The surface covered by this nanobody was built mostly from β-strands and their connecting loops, mixing aliphatic, aromatic and charged side chains. It belonged to a DUF1934 domain-containing protein from a Clostridiales bacterium. All structures and changes in binding described here were computed, and none was measured experimentally.

Target sequence: MTKNVMISIRGFELGEPGEDITVEAKGDYHYVNGKHYIRYDETTDEPGKVTNNIIKISPNQIEIIKKGVANTTMIFDLDNVTIANYKVPYGQLLLEIDTYLMNIHISDELITVLLNYRLKSNNEVISSNQTEIKVNPDR

Starting nanobody: QVQLQESGGGLVQAGGSLRLSCAASGSSIRNKIVGWYRQAPGKQREFVAISIGGDEKYAGSVKGRFTISRDNAKNTVYLQMNSLEPEDTAVYYCNVFRGYYFYWGQGTQVTVSA

The predicted pose of the binder on its target:
């Protein structure tokens, strides 16, 4: 994998008709201490704001760190329900992430991640989601 | 992609009321986490109200005066603002949480005169 990369992310809610969530970005890639780090910025529909993202890929865990208007760390782990804490100026939003499928493929030419997970609040399922992350060399 | 359009802002005297609307498209708001935030000039954007799975949460400064609601048939989120104070002057943004993204509207200006 090259230092400069192209990132493509597609997400959708399972069982809901509607448009996919898509992100296309350029970023950078680092491999440090057995972990793959992908960094990219994304433009949102938020006025004048850019969200900074870090994706950390470990053998058994995906971590996504977002910094913007709302800061959060999301941990995807097949063995554990994890807590995402969305820190906002006067409070926090706690969501449970229940990951039930995680496929990771890593090569010099392609990194792919496929996640199926439920978001929960107060033991109620808010959504069931699939997310596909693709990372390609930027040549 | 989710698109949000706010309306209902304007100029109002202290003690007055406004109702903000946020029309959503590209996704249903049914069972989604929806909210309202505001940003005064020179300040950071701050939390106002959020609706999660039938529960509602408010910032302490607006509790008892503001009410979040939704109309699933119109795919629209509302903020009823009563007993408005000059300190409520801000651009108000609605948002929807879908996937692991927050989607924001363009904002609507609320100005409360003394």

Numbering runs sequentially along each chain rather than following an antibody scheme. Each round mutated the parent, meaning the best design so far, and was compared with it.

## Round 1: positions 53 and 97

G53->R/F97->D left predicted binding about the same, and the parent was kept. In CDR2, R53 formed a salt bridge with target E124, which glycine had only grazed, and reached V125 and I126. In CDR3, D97 retained target Y86 but lost the phenylalanine's packing against L95 and L119. The pose shifted, and the gains may have offset the losses.

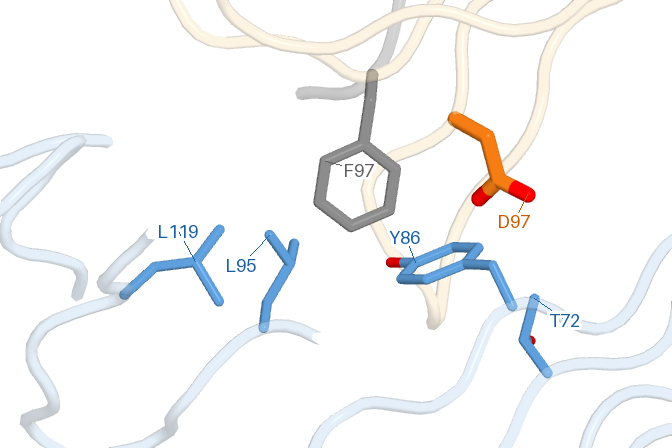
F97->D beside target Y86, L95 and L119, with the old side chain gray, the new one orange and target residues blue. Each close-up shows one of several predicted models, with close polar atoms joined by dashes; some don't hold up in repeat predictions, and the text doesn't count them.

## Round 2: position 102

F102->Y, in CDR3, made no appreciable difference in silico and was not adopted. The phenylalanine had lain against target Y86 and L93. Tyrosine kept Y86, traded L93 for K66, A70 and T72, and hydrogen-bonded to T72, apparently an even exchange.

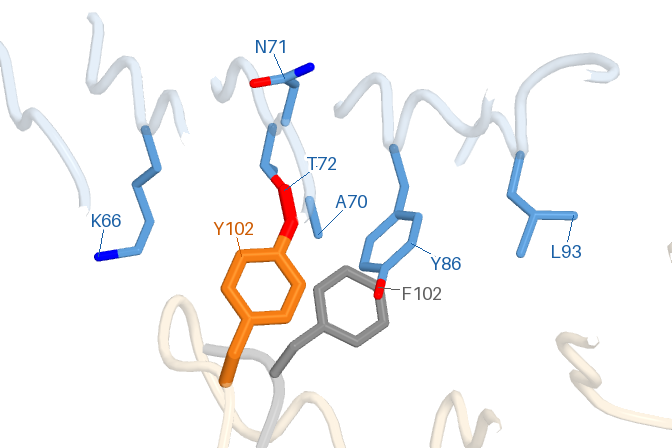
F102->Y with target K66, A70, T72, Y86 and L93.

## Round 3: positions 97 and 100

The CDR3 pair F97->Q/Y100->R was predicted to weaken binding. In the parent, F97 covered target Y86, L95 and L119, while Y100 met I64, K66, M74 and T131. The variant could not be docked reliably. Putting polar side chains on this largely hydrophobic surface was a plausible cause, though neither mutation could be singled out.

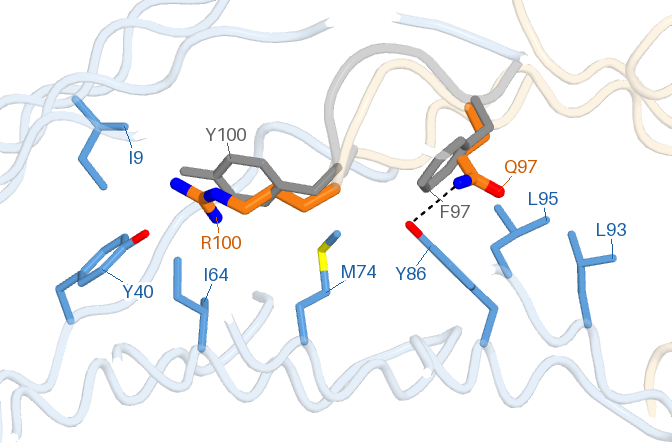
F97->Q/Y100->R near target I64, M74, Y86 and L95.

## Round 4: positions 102 and 103

With F102->V/Y103->G, the design underperformed in silico. At this end of CDR3, F102 had rested on target Y86 and L93, whereas Y103 only brushed I21. No dependable model of the complex emerged, so lost packing and a more flexible loop remained conjectures.

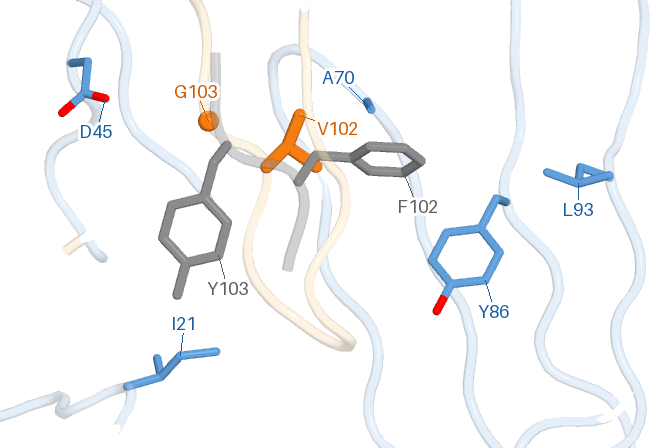
F102->V/Y103->G near target I21, Y86 and L93.

## Round 5: position 100

Y100->F was expected to give a stronger binder and became the parent. Without its hydroxyl, this CDR3 ring stayed on target M74, exchanged I64, K66 and T131 for Y86, Y117 and L119, and gained a backbone hydrogen bond to Y86. Burying a hydroxyl is costly unless it finds a partner, which probably made phenylalanine the better match for these nonpolar surroundings.

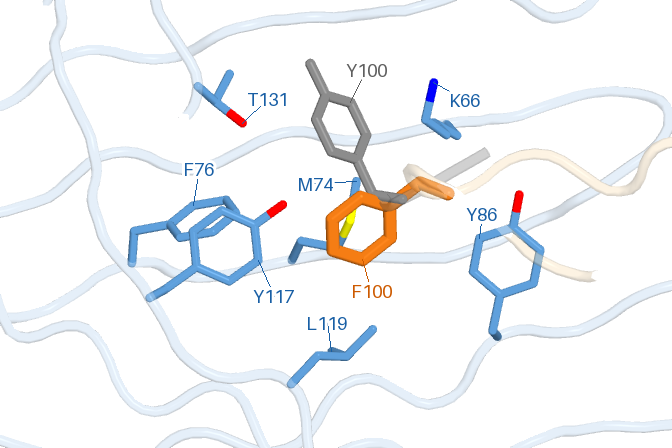
Y100->F among target K66, M74, Y86, Y117 and L119.

## Round 6: positions 97 and 98

F97->Y/R98->Q was far inferior by the score. Within CDR3, F97 had sat against target Y86, L93 and L95, while R98 had paired with E13, bonded to the E19 backbone and leaned on I21. The variant's placement was too uncertain to show whether the added hydroxyl, the missing charge or both were responsible.

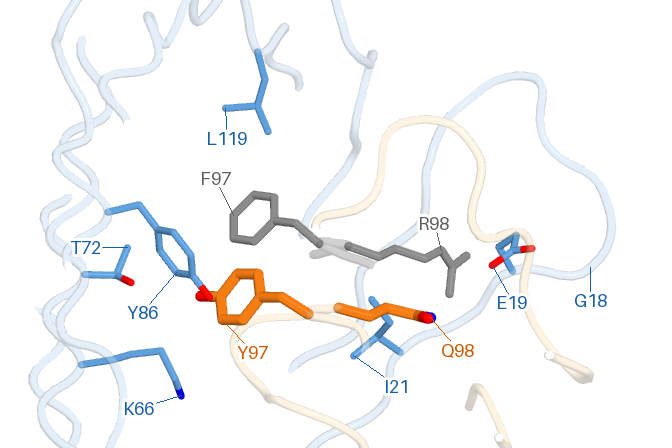
F97->Y/R98->Q near target E19, I21 and Y86.

## Round 7: positions 97 and 100

F97->K/F100->Q was expected to make a much weaker binder. It removed the CDR3 rings that together covered target M74, Y86, L93, L95, Y117 and L119, and no credible binding mode was found. As in round 3, making both positions polar seemed incompatible with this hydrophobic patch.

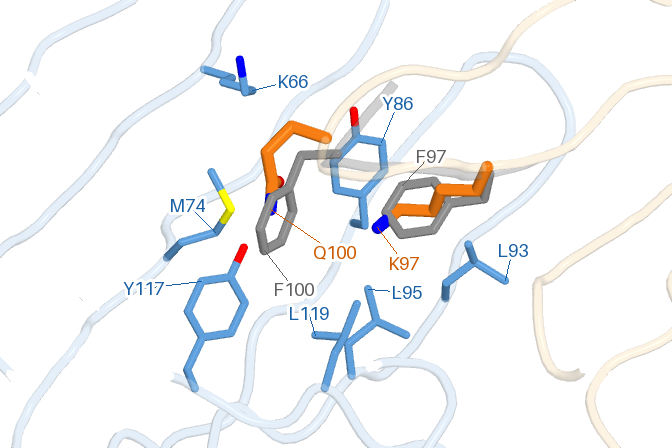
F97->K/F100->Q laid onto the parent's pose, with target M74, Y86, L93, L95 and Y117.

## Round 8: positions 99 and 101

G99->L/Y101->S outperformed the parent in silico, and both CDR3 mutations were carried forward. Glycine had scarcely reached target I21, but leucine spread over I9, R10, G11, I21 and T131. Serine gave up the tyrosine's packing, kept a hydrogen bond to target E42 and added one to K66. The nanobody shifted, losing the salt bridge from its R98 to target E13. Filling the space beside the side-chain-free target G11 probably helped, although the two mutations were not separated.

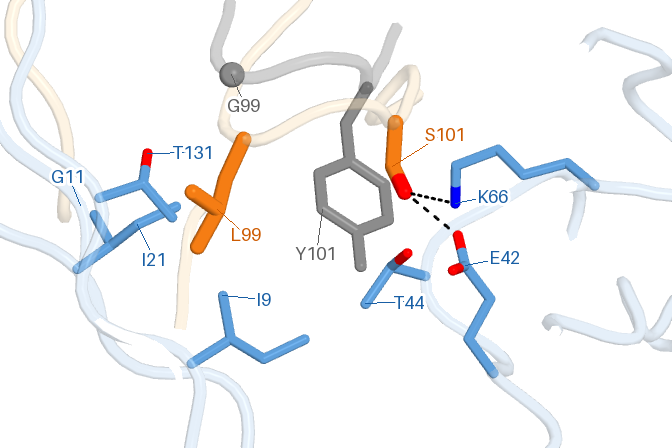
G99->L/Y101->S with target I9, G11, I21, E42 and K66.

## Round 9: positions 50 and 102

I50->A/F102->W was predicted to weaken binding. In CDR2, I50 had been at the fringe of target L93, and alanine met Y90 instead. In CDR3, the larger W102 kept target L93 but lost V88. The pose moved and CDR1 contacts with target E16 and E19 were rearranged, leaving no clear single cause.

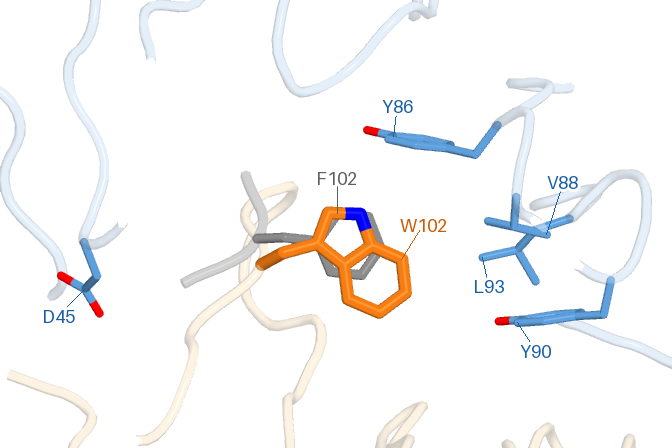
F102->W near target Y86, V88 and L93.

## Round 10: positions 52 and 57

The CDR2 pair I52->L/K57->I was superior by the score and became the parent. Lysine had been only marginally in contact with target N122, whereas isoleucine nestled against V88, Y90, G91, Q92 and L93. L52 kept target I126 and exchanged L93 for L95. As the pose adjusted, binder N31 also bonded to the target I126 backbone. A branched hydrocarbon suited the largely nonpolar turn around Y90, but its share of the gain was not isolated.

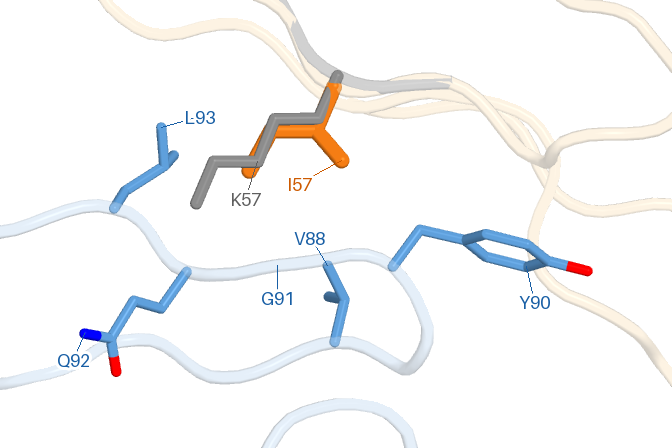
K57->I against target V88, Y90, G91, Q92 and L93, with the old binder laid onto the new pose.

## Round 11: positions 57 and 100

I57->K/F100->L underperformed in silico. Lysine, restored in CDR2, touched only L93 of the target turn. In CDR3, F100 had by now settled among target I9, I64, M74, F76 and T131. Leucine kept M74, F76 and a backbone bond to K66, and reached Y117, but lost the rest. Thinner packing at either site could have explained the decline.

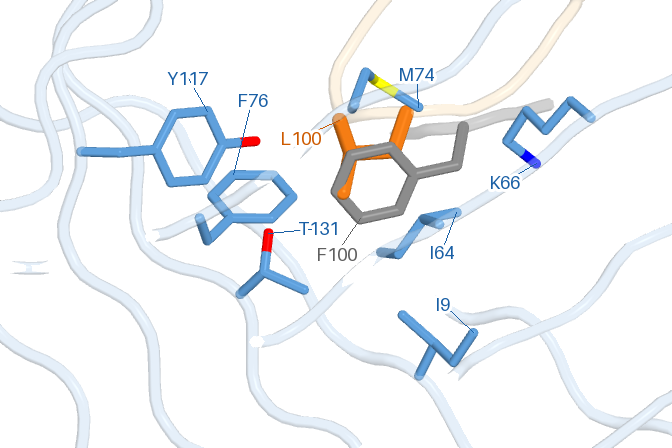
F100->L among target I9, I64, M74, F76 and Y117.

## Round 12: position 59

A59->P, in CDR2, was expected to yield a weaker binder. Alanine had rested on target Y90, but proline made no lasting contact, and nearby binder I57 lost V88 and Y90. Proline's constrained backbone may have disturbed the segment lying along this turn.

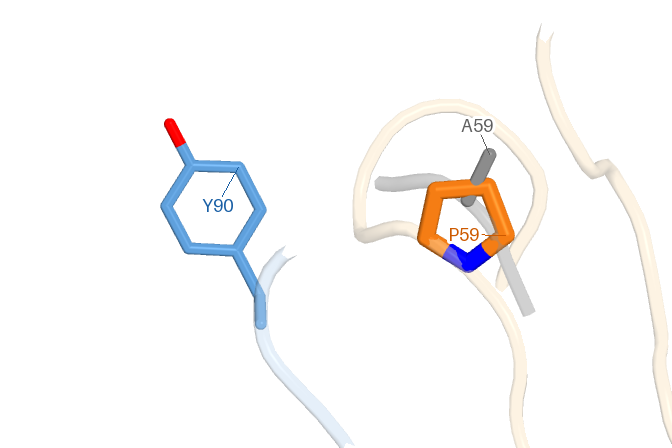
A59->P beside target Y90.

## Round 13: positions 57 and 59

I57->D/A59->F, both in CDR2, proved inferior by the score. Aspartate touched target G91 and bonded to the Q92 backbone but abandoned V88, Y90 and L93. The bulky F59 reached only Y90, as alanine had. A hydrogen bond seemed poor compensation for the lost hydrophobic cover, although the added ring might also have contributed.

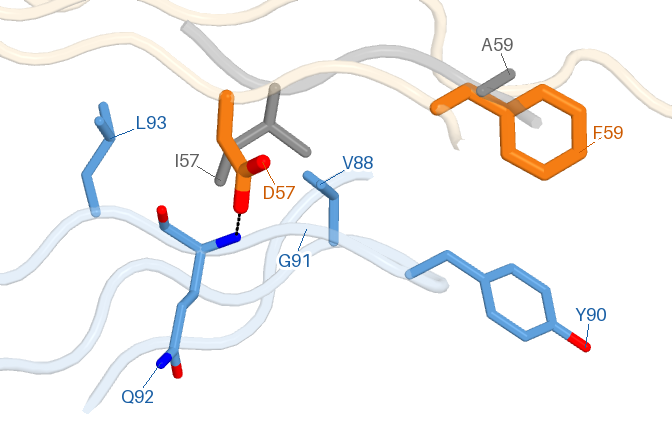
I57->D/A59->F along target V88, Y90, G91, Q92 and L93.

## Round 14: positions 55 and 59

For D55->K/A59->Y, the prediction was weaker binding. In CDR2, position 55 traded its hydrogen bond to target N122 for one to the Q92 backbone, plus contact with L93. Y59 simply took over alanine's contact with target Y90. The contacts did not explain the decline, though this was another unfavorable variant with a larger residue at 59.

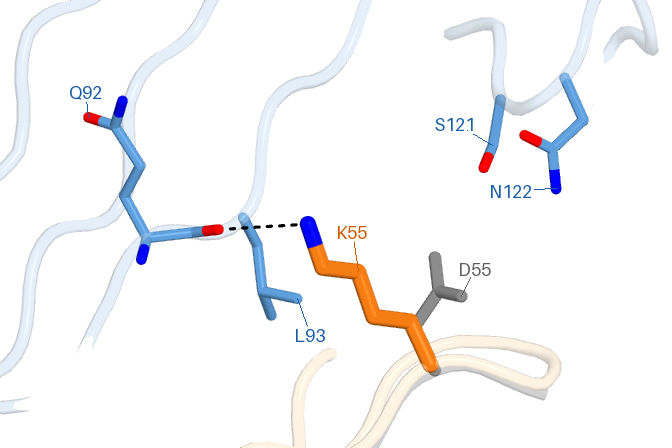
D55->K near target Q92, L93 and N122.

## Round 15: positions 30 and 101

R30->E/S101->P underperformed the parent by a wide margin in silico. In CDR1, R30 had only skimmed target E16, and glutamate found no stable partner. In CDR3, proline lay against target I21 and V23 but could not replace serine's hydrogen bond to E42, and binder L99 slipped off target G11. Both loop distortion and repulsion from E16 were plausible.

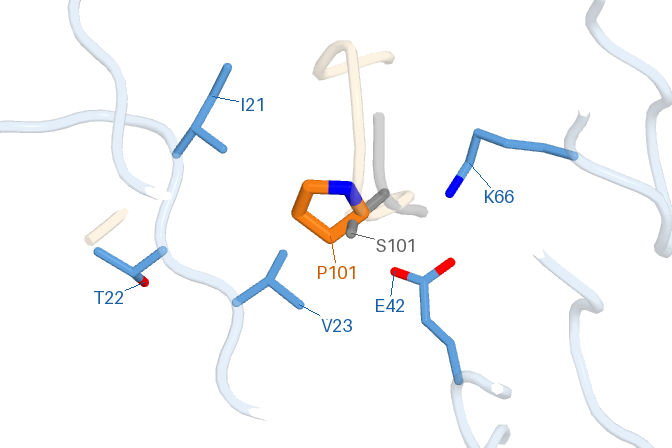
S101->P near target I21, V23 and E42.

## Round 16: position 101

S101->D alone was predicted to weaken binding severely. Aspartate formed a salt bridge with target K66, but placed a negative charge in CDR3 beside E42, to which serine had hydrogen-bonded. Binder N31, I33 and Y37 also lost contacts. Repulsion probably outweighed the new ion pair, consistent with the neutral donors tyrosine and serine both having been accommodated here.

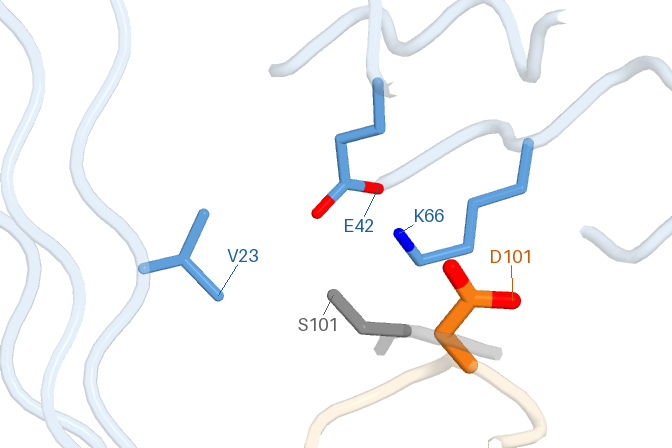
S101->D with target V23, E42 and K66.

## Round 17: positions 55 and 102

D55->S/F102->E was about level with the parent by the score and was not kept. In CDR2, serine lost the bond to target N122. In CDR3, glutamate replaced packing on target T51, K66, V69, A70 and Y86 with a hydrogen bond to Y86. New contacts from binder V2 and S27 to target D20 may have compensated, but the ring at 102 appeared replaceable.

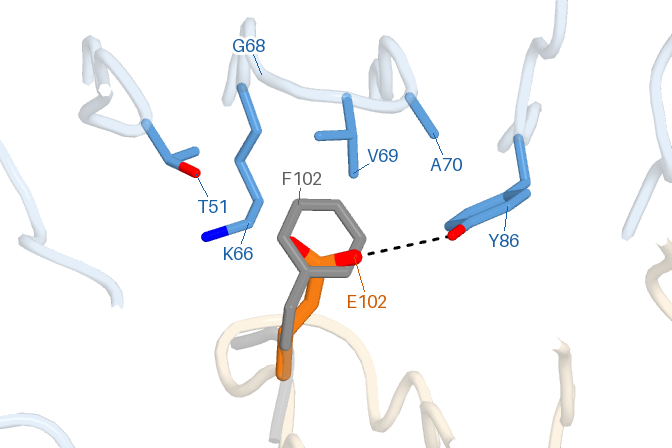
F102->E near target T51, K66, V69, A70 and Y86.

## Round 18: positions 31 and 55

N31->T/D55->T left the expected affinity essentially unchanged, so the parent stood. In CDR1, threonine hydrogen-bonded to target E13 instead of the I126 backbone, while still touching I126 and adding S127. In CDR2, T55 exchanged the N122 bond for packing on L93. These polar contacts appeared interchangeable.

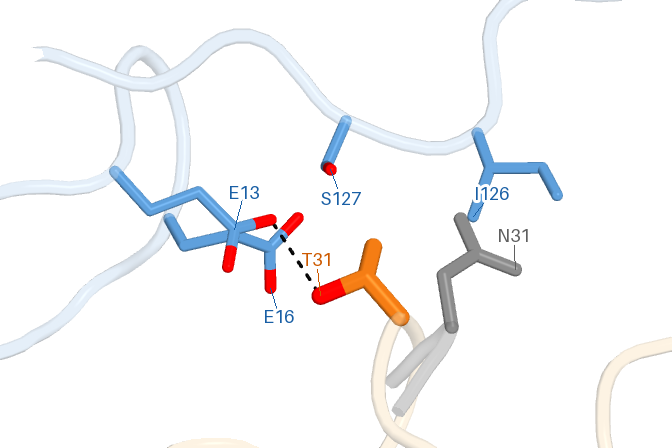
N31->T with target E13, E16, I126 and S127.

## The resulting design

The best design was the one made in round 10, carrying I52->L/K57->I/G99->L/Y100->F/Y101->S. It was far superior to the starting nanobody by the score, and its interface was modelled with confidence.

Final sequence: QVQLQESGGGLVQAGGSLRLSCAASGSSIRNKIVGWYRQAPGKQREFVAISLGGDEIYAGSVKGRFTISRDNAKNTVYLQMNSLEPEDTAVYYCNVFRLFSFYWGQGTQVTVSA

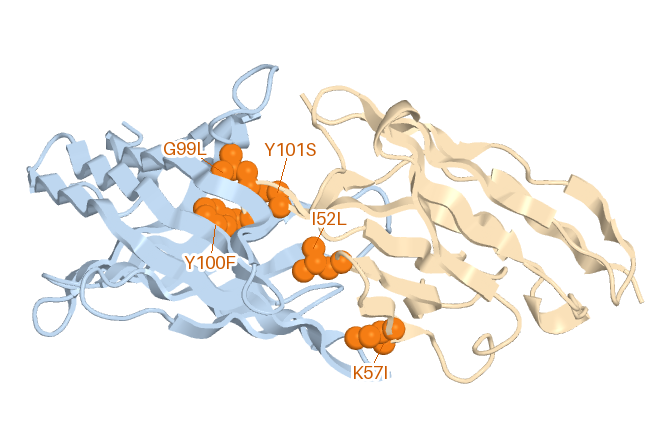
The whole final complex, with the target pale blue, the binder pale orange and side chains that differ from the start as orange spheres.

## What this target wants from a binder

The predictions favored hydrophobic packing from both CDR3 and CDR2. The clearest preference was phenylalanine at binder position 100, finally seated among target I9, I64, M74, F76 and T131. Leucine at 99 covered target G11 and I21, isoleucine at 57 covered the turn from V88 to L93, and leucine at 52 met L95 and I126, although each arrived with another mutation. Position 101 favored a neutral hydrogen-bond donor facing target E42, and 59 did best as alanine against Y90.

In the final model, binder F97 packed around target M74 and Y86, K32 paired with E13, and framework Y37, F47 and W104 extended the interface to V69 and Y90. Binder positions 31, 55 and 102 tolerated some substitutions without predicted gain.

The predictions argued most directly against aspartate at 101 and proline at 59. Paired mutations also cautioned against making both 97 and 100 polar, placing a charge at 57, adding a ring at 59 or introducing proline at 101.